Antibody variants against a DUF3572 domain-containing protein

The target is a DUF3572 domain-containing protein from Hyphomicrobiales.

Target sequence: MIRDREPPMSLEGAEQLAIKALAFLASEPEELGRFLALAGIGPETLRTAAADPGFLAAVLEYFLENEPLLLVLAARDNIRPTMFAAARFLLDREMSDGDHSA

Starting antibody Fv, numbered sequentially along each chain: VH: QVQLVQSGAEVKKPGASVKVSCKAFGYIFTDKHMHWVRQAPGQGLEWVGWIDPDSGETNYAQKFQGRVTMTRDTSISTAYMELSRLRSDDTAVYYCARYGYRSLALDIWGQGTMVTVSS VL: DIQMTQSPSSVSASVGDRVTIACRASESIEIPFNWYQQRPGKAPQLLIYAADRLQSGVPSRFSGSGSGTDFTLTINSLQPEDFATYYCQQNDEDPWTFGGGTKLEIK

Predicted starting complex, target first:
């Protein structure tokens, strides 16, 4: 059984997963090219984009729409596949709540 | 078109076993967990467990532990649920349903298989 | 185990009405909270996932809201095909659990 009772993913954990996914794309030139074309950005912006929660959410969305790729990364790094969607939802939630923080 | 097609209705006597099949179409069968959920007549939904079709790993609700066995045949994209030592309160429609990693939900359901347990 | 309590257990309403269905979890739910629709004699279908996201093909008259332990499903301007049973469901932890269902009937 690969799903068990673990603490909920933190925002920091979600960002770290997205950065890991981006690093995986960076090591795969064809996949990186497809992602960048869809995102409409050049490869020179990757480093600065890694600090942007919206960009990190887009990286996770790319994997969620490419499940074979998601499963390769999940198996390689021993990540539960469910963590990708969880991270995506958490990044979305934090982005919409950012302006309402008191 | 993604769909799950289940085997036909079964009538069994108490003490027997039943094996329900669920054939997957339109996606890579081994990519996603398959869940089984049952519904007694006029009642709500009850989770039975899941199988990972890639590894064959299973997880069963404690209520069914020791009576249910979930298997699959990857060569024909088919999952199976076998329930043994049937009793009359096992009478239900048994559904297979696919776990979608994008939704974290059961996004595709089979049509259901009625299993009737009567003397 | 996380127990899901739906209310009401049934509701009678007319085409065009607005209906709200509540679901309460016995423990806080972080993300995986779902709603399913089951028409009479049919399999359940995914309606809403992650509490407030509509599954593909679901009409915009359906909406979900809530977080933590309190969740709602709202149907605006009921249509004849909306008369069905609705189930909430959590898969934040095993075992997966469903609410007892809310049967929506034509008045």
């Amino acid at each position: 059984m690969i799903r068990d009772r673990e603490p909920p993913m933190s925002l920091e954990g979600a960002e770290q997963l997205a950065i890991k996914a981006l690093a995986f794309l960076a090591s795969e030139p064809e996949e990186l090219g497809r992602f960048l074309a869809l995102a409409g950005i050049g490869p020179e912006t990757l480093r600065t984009a890694a600090a942007d929660p919206g960009f990190l959410a887009a990286v996770l969305e790319y994997f969620l729409e490419n499940e074979p790729l998601l499963l390769v990364l999940a198996a390689r790094d021993n990540i539960r596949p469910t963590m990708f969607a969880a991270a995506r939802f958490l990044l979305d939630r934090e982005m919409s709540d950012g302006d309402h923080s008191a | 078109q993604v769909q799950l097609v289940q085997s036909g209705a079964e009538v069994k006597k108490p003490g027997a076993s039943v094996k329900v099949s669920c054939k997957a179409f339109g996606y890579i069968f081994t990519d996603k967990h398959m869940h089984w959920v049952r519904q007694a007549p006029g009642q709500g939904l009850e989770w039975v467990g899941w199988i990972d079709p890639d590894s064959g790993e299973t997880n069963y609700a404690q209520k069914f532990q020791g009576r249910v066995t979930m298997t699959r045949d990857t060569s024909i994209s088919t999952a199976y649920m076998e329930l043994s030592r049937l009793r009359s309160d096992d009478t239900a429609v048994y559904y297979c349903a696919r776990y979608g990693y994008r939704s974290l939900a059961l996004d595709i359901w089979g049509q259901g298989t009625m299993v009737t347990v009567s003397s | 185990d996380i127990q899901m309590t739906q209310s009401p257990s049934s509701v009678s309403a007319s085409v065009g009405d607005r209906v709200t269905i509540a679901c309460r979890a016995s423990e806080s739910i972080e993300i995986p909270f779902n709603w399913y629709q089951q028409r009479p004699g049919k399999a359940p279908q995914l309606l809403i996932y992650a509490a407030d996201r509509l599954q593909s093909g679901v009409p915009s008259r359906f909406s979900g809201s809530g977080s933590g332990t309190d969740f709602t499903l709202t149907i605006n301007s009921l249509q004849p095909e909306d008369f069905a049973t609705y189930y909430c469901q959590q898969n934040d932890e095993d075992p997966w659990t469903f609410g007892g269902g809310t049967k929506l009937e034509i008045k």

All structures and binding effects here are computed, not measured.

Heavy-chain Leu104Gln scores below the starting design, which is the initial baseline. The leucine, in CDR-H3, rests against target Thr82, Ala85 and Phe89. The variant cannot be placed reliably on the target, but a polar amide probably suits this largely nonpolar patch less well.

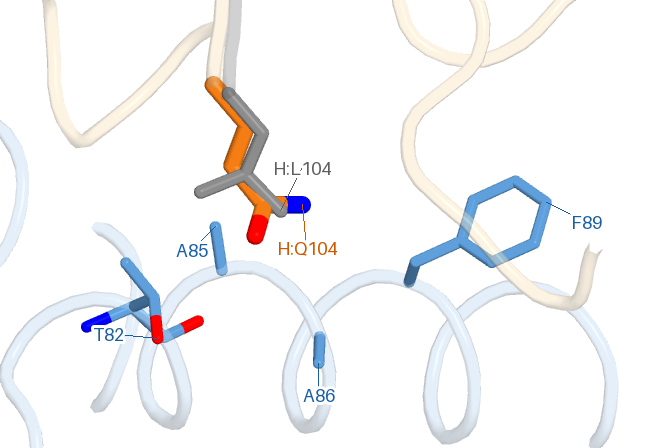
Heavy-chain Leu104Gln, with the old side chain in gray, the new in orange, and target Thr82, Ala85, Ala86 and Phe89 in blue. The close-ups each come from a single predicted structure, whose polar contacts are dashed; only those that persist from model to model count as bonds in the text.

Heavy-chain Lys32His and Tyr101Phe together come out behind in the prediction. In the baseline, Lys32 of CDR-H1 forms a salt bridge with target Glu67, while Tyr101 of CDR-H3 lies against target Glu67, Leu71, Pro81 and Thr82. The variant gives up both a dependable positive charge and a hydroxyl. Its pose is uncertain, and either loss could matter.

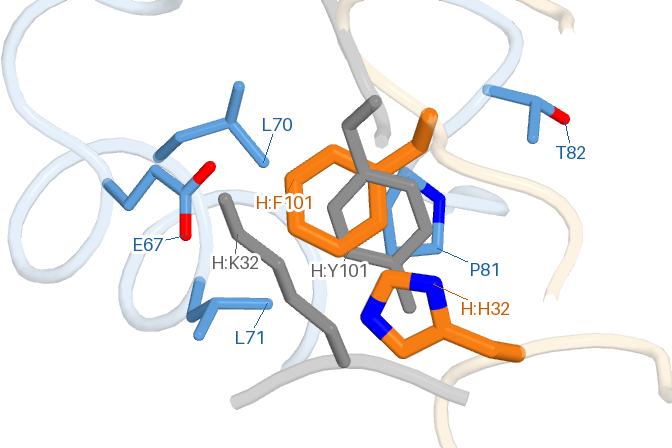
Heavy-chain Tyr101Phe and Lys32His with target Glu67, Leu70, Leu71, Pro81 and Thr82.

Light-chain Tyr49Asn is predicted to destabilize the complex. Although it belongs to the framework, the tyrosine touches target Phe89. No trustworthy pose emerges with asparagine, which is plausibly too small and polar to replace a contact between aromatic rings.

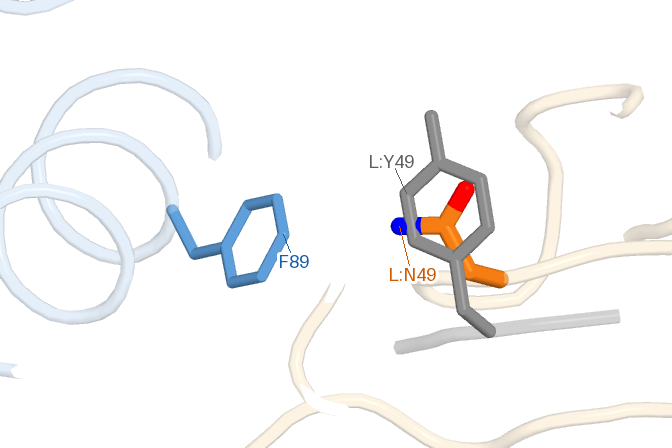
Light-chain Tyr49Asn beside target Phe89.

Pairing heavy-chain Tyr101Asp with light-chain Glu30Gln is predicted to be harmful. Aspartate removes the ring that spans target Glu67, Leu71, Pro81 and Thr82, and might repel Glu67. Light-chain Glu30, in CDR-L1, only grazes target Arg93. That makes the tyrosine the likelier loss, but the substitutions are not separated and the new geometry is unresolved.

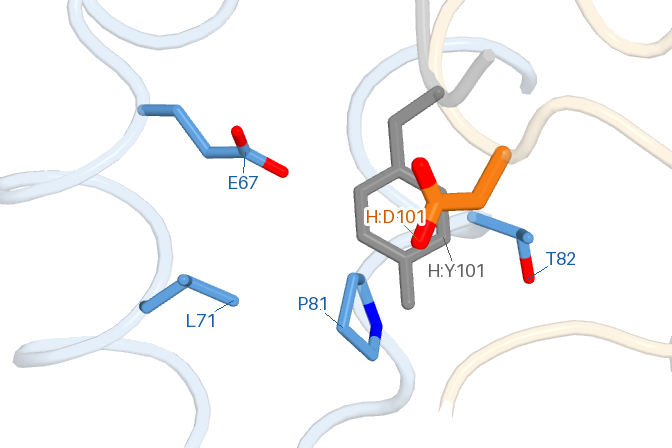
Heavy-chain Tyr101Asp with target Glu67, Leu71, Pro81 and Thr82.

Heavy-chain Tyr99Gln scores below the baseline. This CDR-H3 tyrosine leans on target Thr82, and its ring may also help support the loop. A flexible glutamine might do neither as well, although its contacts cannot be modelled with confidence.

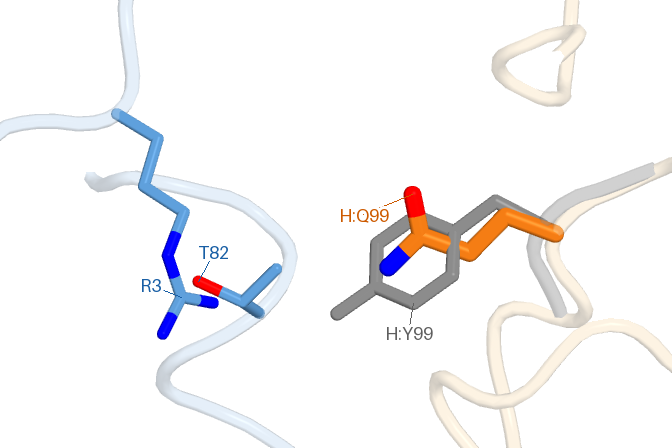
Heavy-chain Tyr99Gln, overlaid on the baseline pose, with target Arg3 and Thr82.

The variant carrying heavy-chain Trp50Glu and Tyr99Ser comes out behind in the prediction. Trp50, in CDR-H2, just brushes target Met1 and Ile2, and heavy-chain Tyr99 meets target Thr82. Trading two aromatic residues for smaller polar ones may cost packing within the antibody as well as against the target, but there is no reliable pose to confirm it.

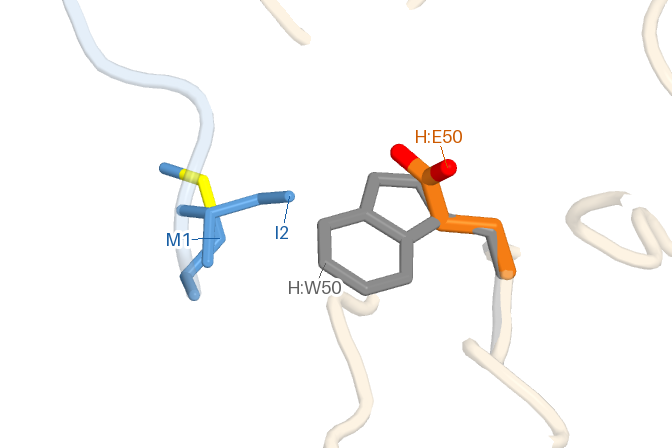
Heavy-chain Trp50Glu, overlaid on the baseline pose, with target Met1 and Ile2.

Light-chain Glu30Arg and Ile31Phe, neighbours in CDR-L1, are together predicted to destabilize the complex, so the starting design remains the baseline. The glutamate lightly touches target Arg93, and the isoleucine fits against target Ala86 and Phe89. Arginine could introduce repulsion and phenylalanine could crowd the helix; without a settled pose, both are conjecture.

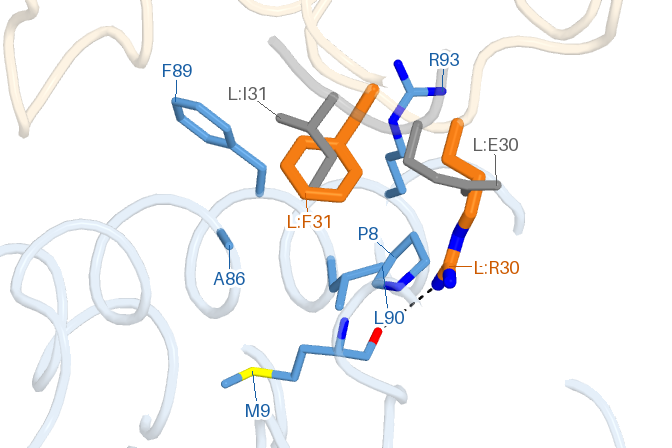
Light-chain Ile31Phe and Glu30Arg with target Pro8, Met9, Ala86, Phe89, Leu90 and Arg93.

Heavy-chain Asn59Ile with Gly100Thr scores far above the baseline, and both are carried forward. In CDR-H2, Asn59 touches target Met1, whereas Ile59 has no lasting partner. In CDR-H3, Gly100 makes no steady contact and Thr100 only just reaches target Glu67.

These direct contacts hardly explain so large a gain, but the pose also shifts. The backbone of heavy-chain Tyr101 gains a hydrogen bond to target Glu67, light-chain Arg53 no longer sits near the like-charged target Arg88, and heavy-chain Asp31 leaves target Leu71. Replacing a flexible glycine may steady the loop, though neither substitution can be credited alone.

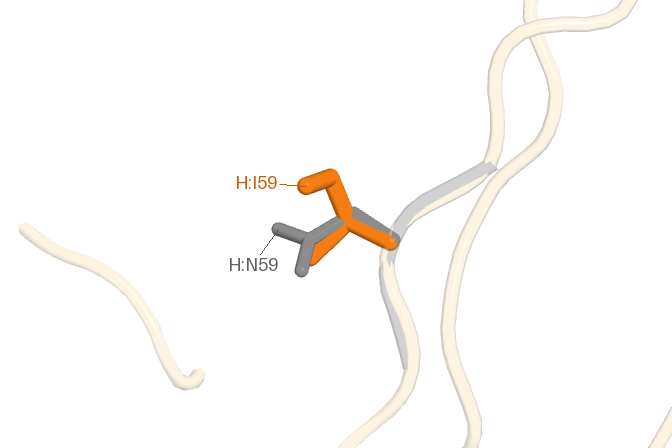
Heavy-chain Asn59Ile, with the earlier binder overlaid on the new pose and no target residue near enough to draw.

Light-chain Glu30Leu plus Arg53Leu comes out behind this new baseline in the prediction. Leu30 extends the glutamate's contact with target Pro8 to Glu6 and Pro7. In CDR-L2, Leu53 still touches target Phe89 but loses the arginine's packing and salt bridge with target Asp92. The lost charge pair may outweigh the added contact.

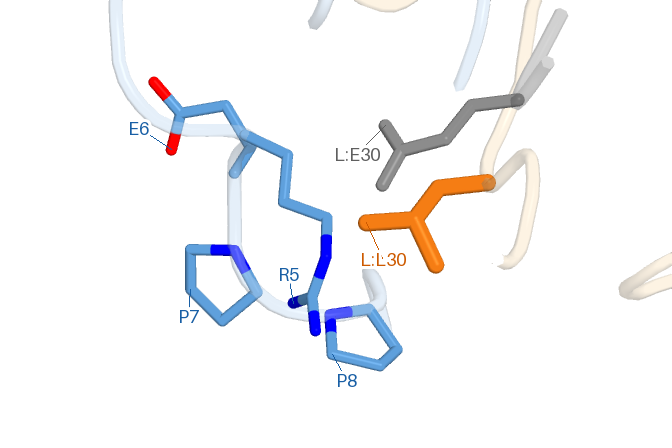
Light-chain Glu30Leu with target Arg5, Glu6, Pro7 and Pro8.

Heavy-chain Asp52Tyr is predicted to stabilize the complex greatly, and it joins the baseline. The aspartate, in CDR-H2, has no consistent contact with the target, while tyrosine reaches target Leu71. Elsewhere, the backbone of light-chain Asp92 gains a hydrogen bond to target Arg80. Here the gain belongs to a single substitution, probably because its ring covers a hydrophobic side chain that a short, charged residue cannot.

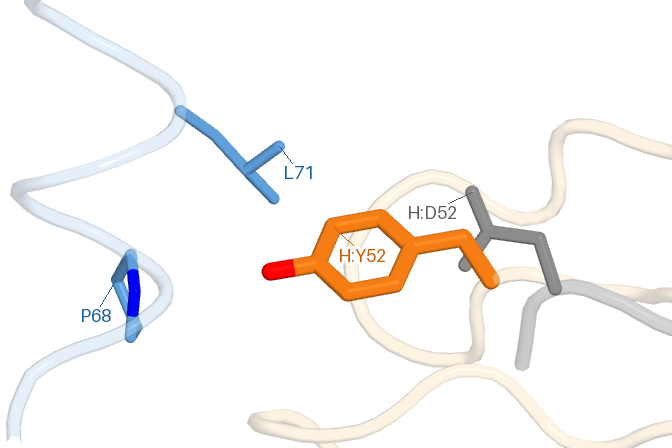
Heavy-chain Asp52Tyr with target Pro68 and Leu71.

Combining heavy-chain Asp31Val with light-chain Asp92Trp is predicted to be harmful. In CDR-H1, valine touches target Pro68 just as aspartate does. In CDR-L3, tryptophan keeps the backbone hydrogen bond to target Arg80 and adds packing against Arg80 and Met83. The contacts do not explain the result, a reminder that a larger interface need not score higher.

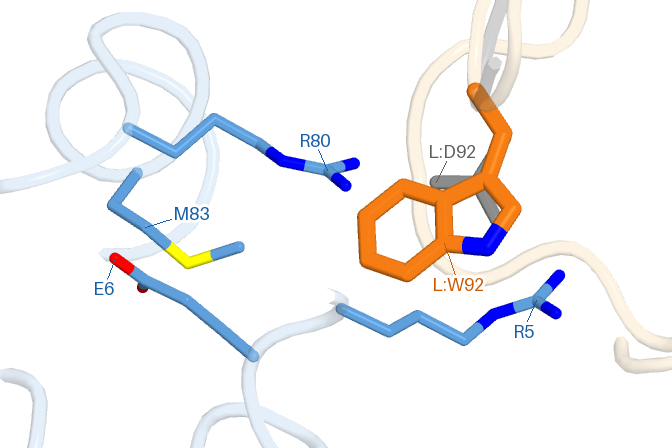
Light-chain Asp92Trp with target Arg5, Glu6, Arg80 and Met83.

Heavy-chain Tyr101Lys scores far below the baseline. Lysine retains the backbone hydrogen bond to target Glu67 and the packing against Glu67 and Pro81, but touches Leu70 instead of Leu71. The hydrogen bond between light-chain Asp92 and target Arg80 also disappears. A slender charged chain seems a poor replacement for a broad ring here, even beside an acidic residue.

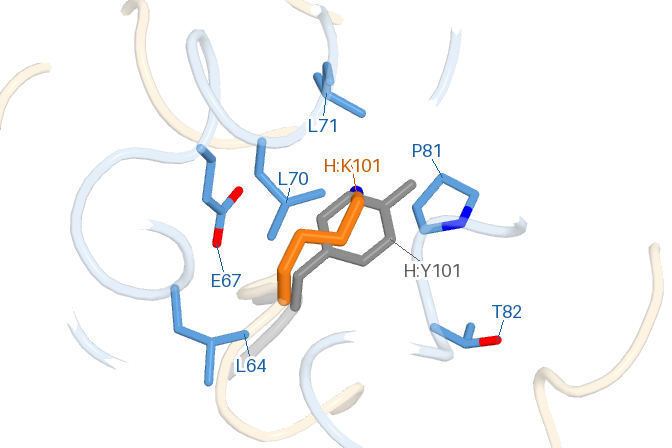
Heavy-chain Tyr101Lys with target Leu64, Glu67, Leu70, Leu71, Pro81 and Thr82.

On its own, heavy-chain Lys32His is predicted to be harmless, scoring about level with the baseline, and is not kept. Histidine still lies against target Glu67, and a hydrogen bond appears to compensate for the lost salt bridge. Light-chain Asp92 again loses its backbone bond to target Arg80, which suggests that this bond is not decisive.

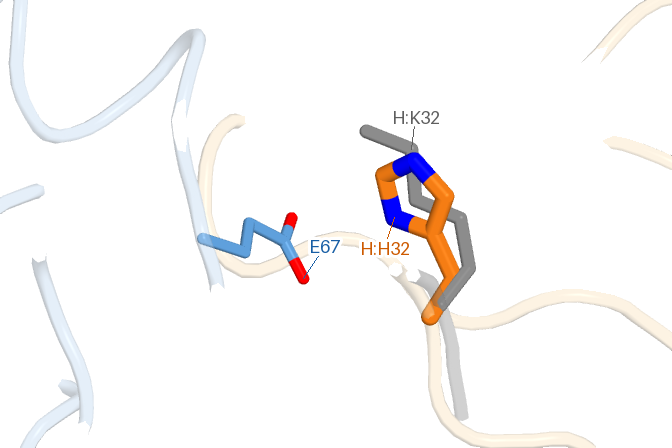
Heavy-chain Lys32His beside target Glu67.

Heavy-chain Tyr101Phe with light-chain Asp92Tyr comes out behind in the prediction. Phenylalanine preserves the backbone hydrogen bond to target Glu67 and the packing against Glu67, Leu71 and Pro81. Light-chain Tyr92 loses the backbone bond to target Arg80 and merely skims Arg5 and Arg80. Removing an acid near these arginines may be the cost, as it may be with tryptophan, but the missing heavy-chain hydroxyl cannot be excluded.

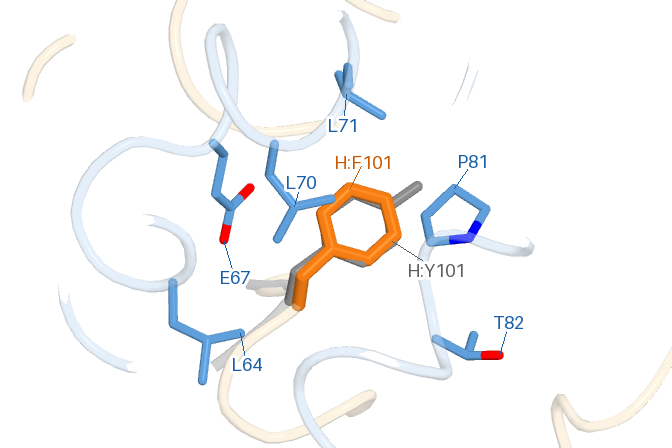
Heavy-chain Tyr101Phe with target Leu64, Glu67, Leu70, Leu71, Pro81 and Thr82.

Heavy-chain Ser103Leu and light-chain Pro32Tyr are together predicted to be helpful, and both enter the baseline. Neither original residue holds a steady contact with the target. Leu103, in CDR-H3, grazes target Phe89, while Tyr32, in CDR-L1, settles against target Arg80 and Thr82 and hydrogen-bonds to Thr82. Heavy-chain Thr100 also gains a hydrogen bond to target Glu67. The tyrosine makes the more substantial contacts, but the gain can only be assigned to the pair.

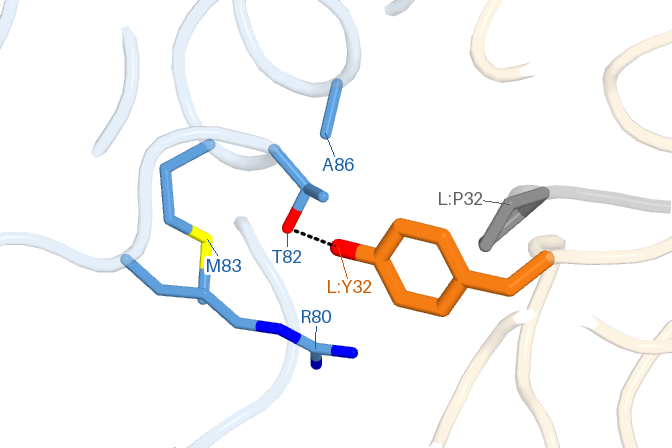
Light-chain Pro32Tyr with target Arg80, Thr82, Met83 and Ala86.

The best design overall carries heavy-chain Asp52Tyr, Asn59Ile, Gly100Thr and Ser103Leu with light-chain Pro32Tyr. It scores far above the start, and its interface is predicted with confidence.

Final sequence: VH: QVQLVQSGAEVKKPGASVKVSCKAFGYIFTDKHMHWVRQAPGQGLEWVGWIYPDSGETIYAQKFQGRVTMTRDTSISTAYMELSRLRSDDTAVYYCARYTYRLLALDIWGQGTMVTVSS VL: DIQMTQSPSSVSASVGDRVTIACRASESIEIYFNWYQQRPGKAPQLLIYAADRLQSGVPSRFSGSGSGTDFTLTINSLQPEDFATYYCQQNDEDPWTFGGGTKLEIK

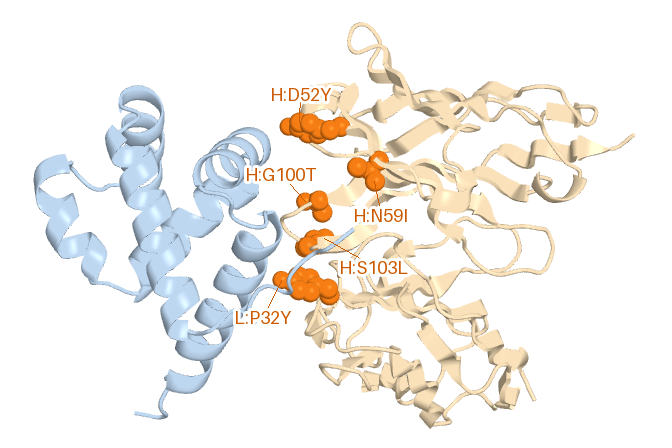
The final complex, with the target in pale blue, the binder in pale orange and side chains that differ from the start as orange spheres.

The predictions favor a binder that engages two helical patches. Around target Glu67 and Leu71, they favor tyrosines at heavy-chain positions 52 and 101, with polar partners for Glu67: lysine or histidine at heavy-chain position 32 and, in the best design, heavy-chain Thr100. Heavy-chain Arg102 pairs with target Glu61 and Glu65, although no variant tests it.

From target Arg80 to Phe89, they favor hydrophobic or aromatic side chains: heavy-chain Tyr99 and Leu104 and light-chain Tyr49. Paired substitutions give less direct support to light-chain Ile31 and Tyr32, and to complementary charges at the edges, where light-chain Arg53 meets target Asp92 and light-chain Asp92 meets target Arg80.

The predictions argue against replacing the interface's rings or heavy-chain Leu104 with nonaromatic polar or charged residues and, more tentatively, against trading those edge charges for extra bulk.